# Substitutions in a minibinder against carbon monoxide dehydrogenase subunit G

The target is carbon monoxide dehydrogenase subunit G from Bacilli.

Target sequence: MANGKHSVELPVSIQDIWNYISDIDRWATTVPGYESHEIVNEKQSTWAIKGDMGILKKTANLKVEITEWVEPKRVAFQFKSLSGDFVGNGQYEAEAIDDSHTRITGHLEIEPEATRGPMASMQKTVLKKFVPKTTKDITTAVADEIKSLK

Starting binder sequence: NEAEEAKTPAGRKRRLQRIVMRLAREFLREYDQMDDEEADARMSEAQKRERARRIMSLIFLLLIMLSDN

Backbone model:
Amino acid sequence: MANGKHSVELPVSIQDIWNYISDIDRWATTVPGYESHEIVNEKQSTWAIKGDMGILKKTANLKVEITEWVEPKRVAFQFKSLSGDFVGNGQYEAEAIDDSHTRITGHLEIEPEATRGPMASMQKTVLKKFVPKTTKDITTAVADEIKSLK
Amino acid sequence: NEAEEAKTPAGRKRRLQRIVMRLAREFLREYDQMDDEEADARMSEAQKRERARRIMSLIFLLLIMLSDN
């Protein structure tokens, strides 16, 4: 299991941030590699995320389920690849610093389904090193988008 | 022989796995040589977004290229 956690402080009220975060359609495009998503119901969505390294291109199709929804401060969710290659979870948390300033924290965990051989060792190494960085990148991108809405 | 491998589905998969492994090693080496905070300070917003896209791409390619079929 690989995980990352990153916090950003921004000059936006906790409720204004919640109004943005709670609407998946507004922030979905900030996810790196985003291709599309479909809201299935209040708790469930499907997503297509593209891995593109030039000559190597593949789309990951994910099922996402919201597991916690605590306005205005927390959303938790689980995801899994439809092909069965990996599972994971994530969280959004917010803490009001004052009436107009908030600290948000993004958390992401990814676990590959069973793998073996030299690819498995490389997979572990890459995930352990880069899941923290992608968590930072996503959290920062969301924060920047929220700030641009003011 | 890579030309012989490319003629079968299993051979093409092994070739793609080797390419992904090479890209992963190169990417890891790049990051081992550089403090992440220092790199961020020197990068434009567009460069940061492209790096984020490449990191996510590498993660997902490794996750889905390892499934056996």

Nothing here is measured; all structures and effects on binding are predicted.

Round 1. Were the binder to take on I to P at position 55, the predicted result would be a loss of binding. Both residues touch target F130 and K133, but binder L28 and A52 lose contacts. Proline lacks a backbone amide hydrogen and probably distorts helix 4, where it sits. The starting design stays.

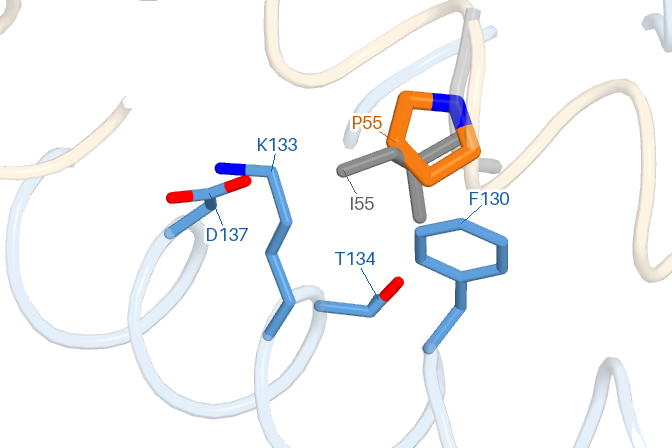
I to P at position 55 near target F130 and K133, with the old side chain gray, the new one orange and target residues blue. Each close-up shows one of several predicted models, with close polar atoms joined by dashes; the text goes by what most predictions agree on, which may be fewer bonds.

Round 2. Under L to R at position 61, predicted affinity drops sharply. This helix 4 leucine lies against target G51, M53 and L56, whereas the arginine variant cannot be placed reliably. A charge is probably ill suited to so nonpolar a patch, and leucine is retained.

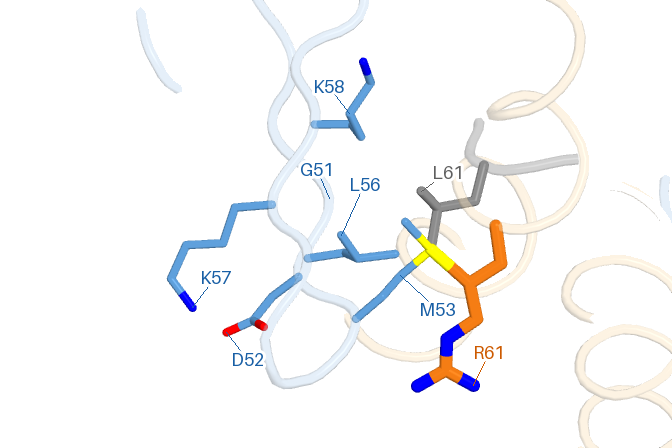
L to R at position 61, with target G51, M53 and L56.

Round 3. As far as predicted binding goes, L to R at position 16 together with F to M at position 27 is beneficial. In helix 2, R16 rests against target L56, which leucine only grazed, while M27 preserves the contact with target F130. Binder L23 also reaches target M53, and binder L58 reaches target F130. Neither substitution can be credited alone, and both are carried forward.

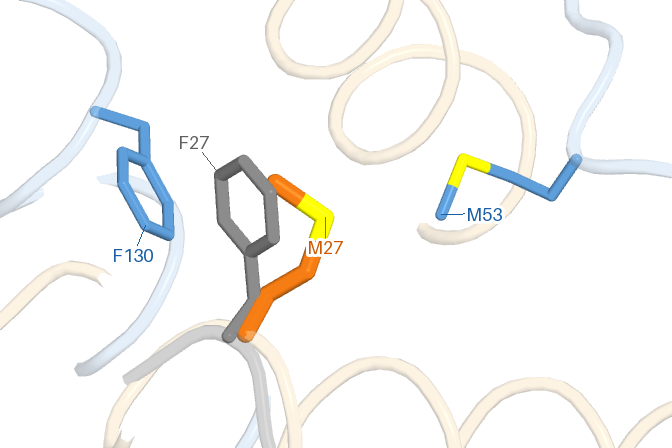
F to M at position 27, with target M53 and F130.

Round 4. In modelled binding, L to K at position 61 makes the binder far inferior to the best design so far. Lysine hydrogen-bonds to the backbone of target L56 and K57 but gives up target G51 and M53. The polar bonds apparently cannot repay the lost nonpolar packing, and leucine stays.

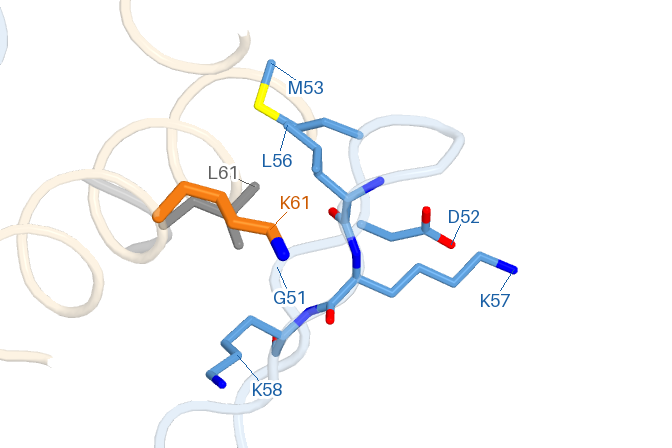
L to K at position 61, with target G51, M53, L56 and K57.

Round 5. Combining D to Q at position 32 with I to Y at position 55 leaves the predicted interaction about as strong as before. Q32 in helix 2 loses a marginal contact with target K129, while Y55 keeps target F130 and adds K133. Position 55 seems to accept a large ring more readily than proline, though the two effects could offset each other. Neither is kept.

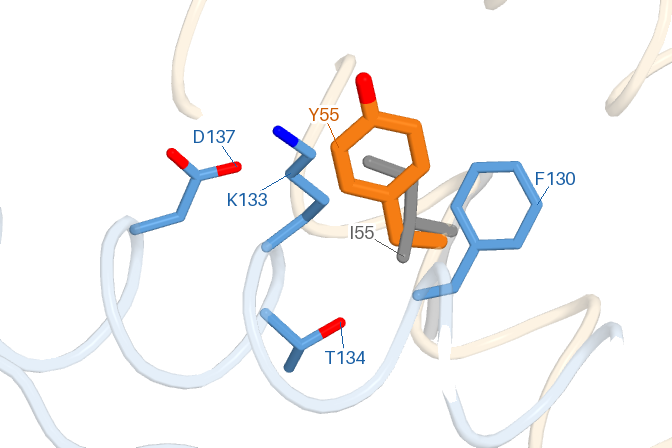
I to Y at position 55, with target F130 and K133.

Round 6. With M to R at position 21 and A to Y at position 52, the binder's predicted hold is weaker. R21 in helix 2 keeps target M119 but loses M122. Y52 in helix 4 adds target I138, yet binder I59 and L63 lose contacts farther along that helix. The charge, the bulk or both may be responsible, and the pair is dropped.

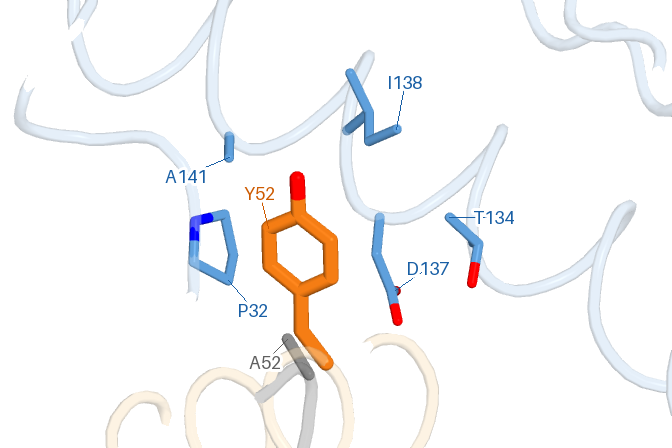
A to Y at position 52, with target P32, D137 and I138.

Round 7. Were the binder to take on D to E at position 36, the expected result would be improved binding. The helix 3 aspartate has no lasting target contact in the best design so far, whereas glutamate forms a salt bridge with target K133. Its extra methylene probably supplies the reach. E36 is carried forward.

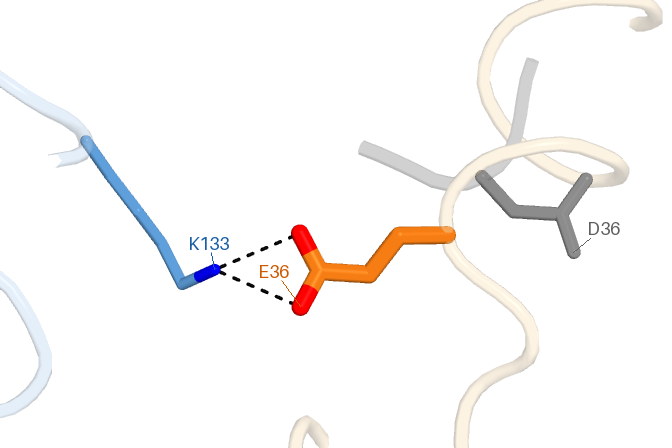
D to E at position 36, with target K133.

Round 8. Under L to M at position 61, computed affinity goes down. Methionine meets the same target residues, including G51, M53 and L56, although binder V20 loses target L56. The contacts explain little here; branched leucine may fit more snugly than a flexible chain. Leucine remains.

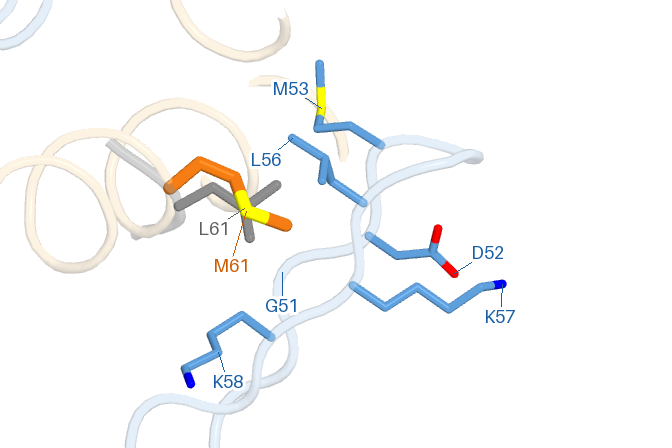
L to M at position 61, with target G51, M53, L56 and K58.

Round 9. For predicted binding, Y to I at position 31 is highly detrimental. Isoleucine keeps tyrosine's contacts with target F130 and K133 and adds K129, but earlier in helix 2, binder R16 and I19 lose the target's I55–L56 loop. Exchanging a flat ring for a β-branched side chain may shift the helix. Tyrosine stays.

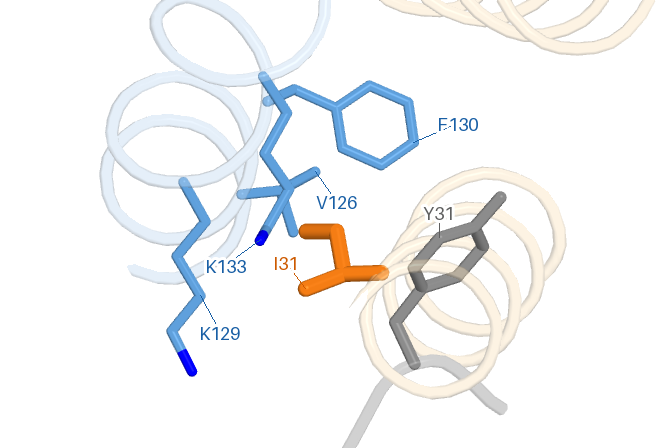
Y to I at position 31, with target K129, F130 and K133.

Round 10. In modelled binding, Q to V at position 17 puts the binder on par with the best design so far. Either helix 2 residue touches target M119, and contacts elsewhere are both gained and lost. The polar amide appears dispensable, but valine offers no advantage and is not adopted.

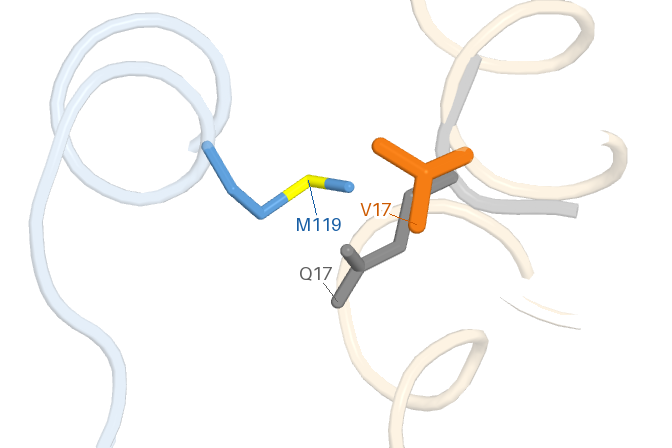
Q to V at position 17, with target M119.

Round 11. The main point about L to V at position 62 is that it strengthens the predicted interaction. The smaller helix 4 residue gives up target M122 but retains V126 and the backbone hydrogen bond to Q123. Binder L63 gains its own backbone bond to target Q123, binder L66 reaches target M122, and binder S67 bonds to the backbone of target A114. Less bulk may let this end of the helix settle closer. V62 is carried forward.

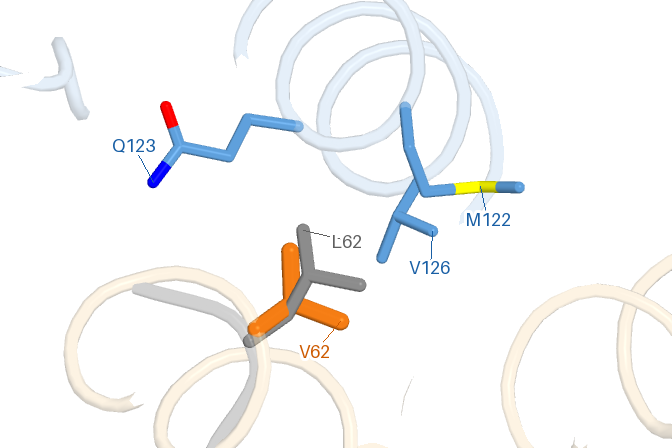
L to V at position 62, with target M122, Q123 and V126.

Round 12. In the variant with A to G at position 24, the computed hold is essentially unchanged. Alanine in helix 2 sits against target M122, while glycine only brushes M122 and V126. The methyl group seems to contribute little, and the substitution is not kept.

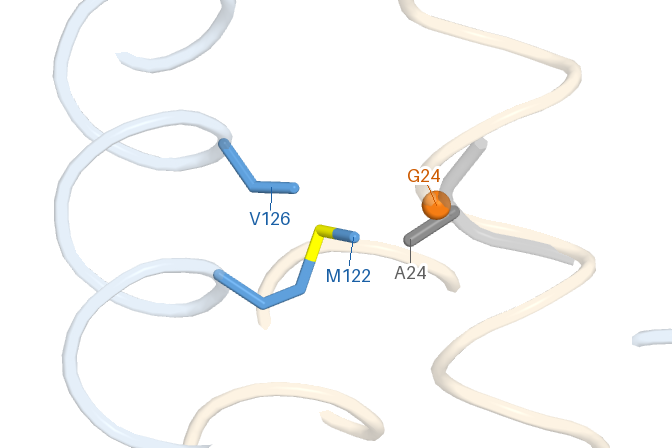
A to G at position 24, with target M122 and V126.

Round 13. Were the binder to take on M to Y at position 65, no real change in binding would be expected. Tyrosine in helix 4 keeps target L56 and adds K58, but binder V20, M56 and L61 lose contacts. Gains and losses may cancel, and methionine stays.

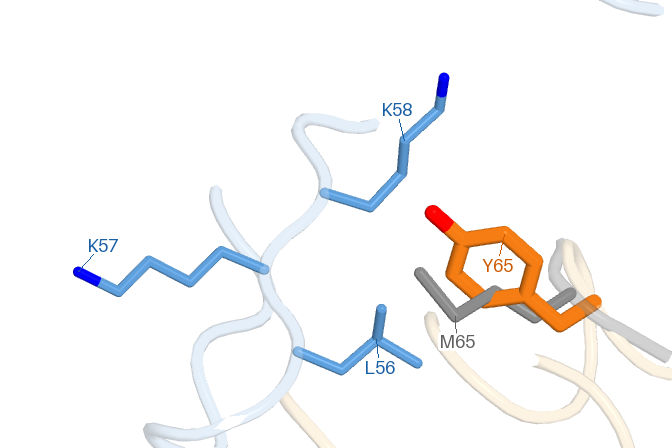
M to Y at position 65, with target L56 and K58.

Round 14. Under L to I at position 28 plus S to A at position 57, predicted affinity holds steady. I28 in helix 2 keeps target K129 but loses T125 and F130. A57 in helix 4 still lies against target G51, D52 and M53, without serine's hydrogen bond to the D52 backbone. The contacts do not explain why these losses cost so little. Neither substitution is kept.

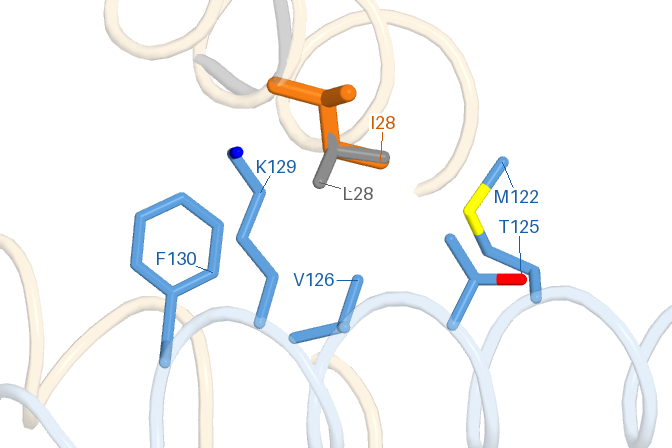
L to I at position 28, with target T125, K129 and F130.

Round 15. As far as predicted binding goes, L to F at position 66 is neutral. At the end of helix 4, both side chains meet target M119, M122 and Q123, suggesting room for a ring but no reward for it. Leucine is retained.

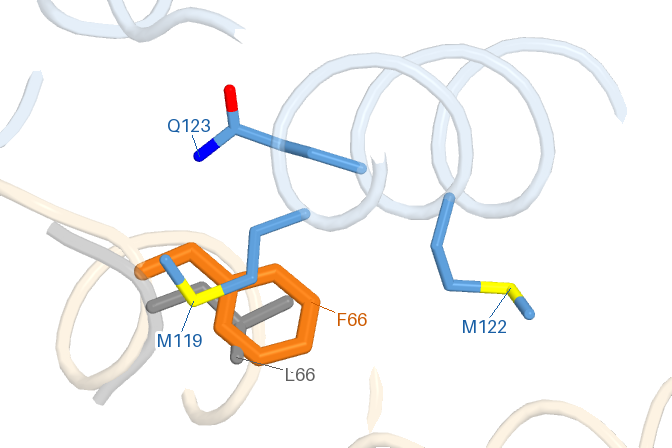
L to F at position 66, with target M119, M122 and Q123.

Round 16. In computed binding, I to V at position 19 leaves the binder level with the best design so far. Both helix 2 residues touch target I55 and L56, so the smaller branched side chain appears sufficient. The substitution is not adopted.

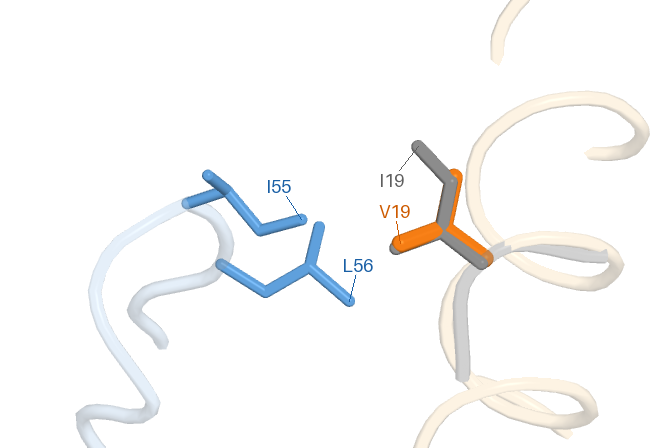
I to V at position 19, with target I55 and L56.

The best design overall comes from round 11 and carries R16, M27, E36 and V62. It is predicted to bind far better than the start, and its interface is modelled with confidence.

Final binder sequence: NEAEEAKTPAGRKRRRQRIVMRLAREMLREYDQMDEEEADARMSEAQKRERARRIMSLIFLVLIMLSDN

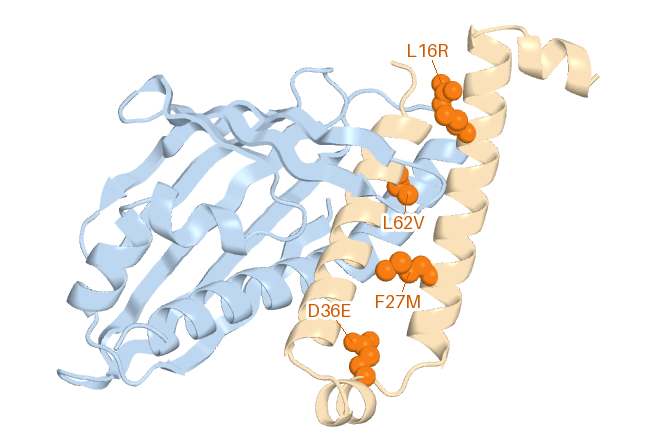
The final complex, with the target pale blue, the binder pale orange and side chains that differ from the start as orange spheres.

The predictions favor a largely nonpolar face on binder helices 2 and 4. Position 61 does best with leucine against target G51, M53 and L56, and position 31 prefers tyrosine to isoleucine beside target F130 and K133. Binder I59, F60 and L63 also make hydrophobic contacts, though they are never varied. Favored too are a compact valine at 62, a glutamate at 36 long enough to reach target K133, and R16 with M27 as a pair.

Binder positions 17, 19, 24, 65 and 66 tolerate the alternatives tried, without predicted gain. The predictions argue most strongly against a positive charge at 61 and isoleucine at 31, and also against methionine at 61, proline at 55, and arginine at 21 combined with tyrosine at 52.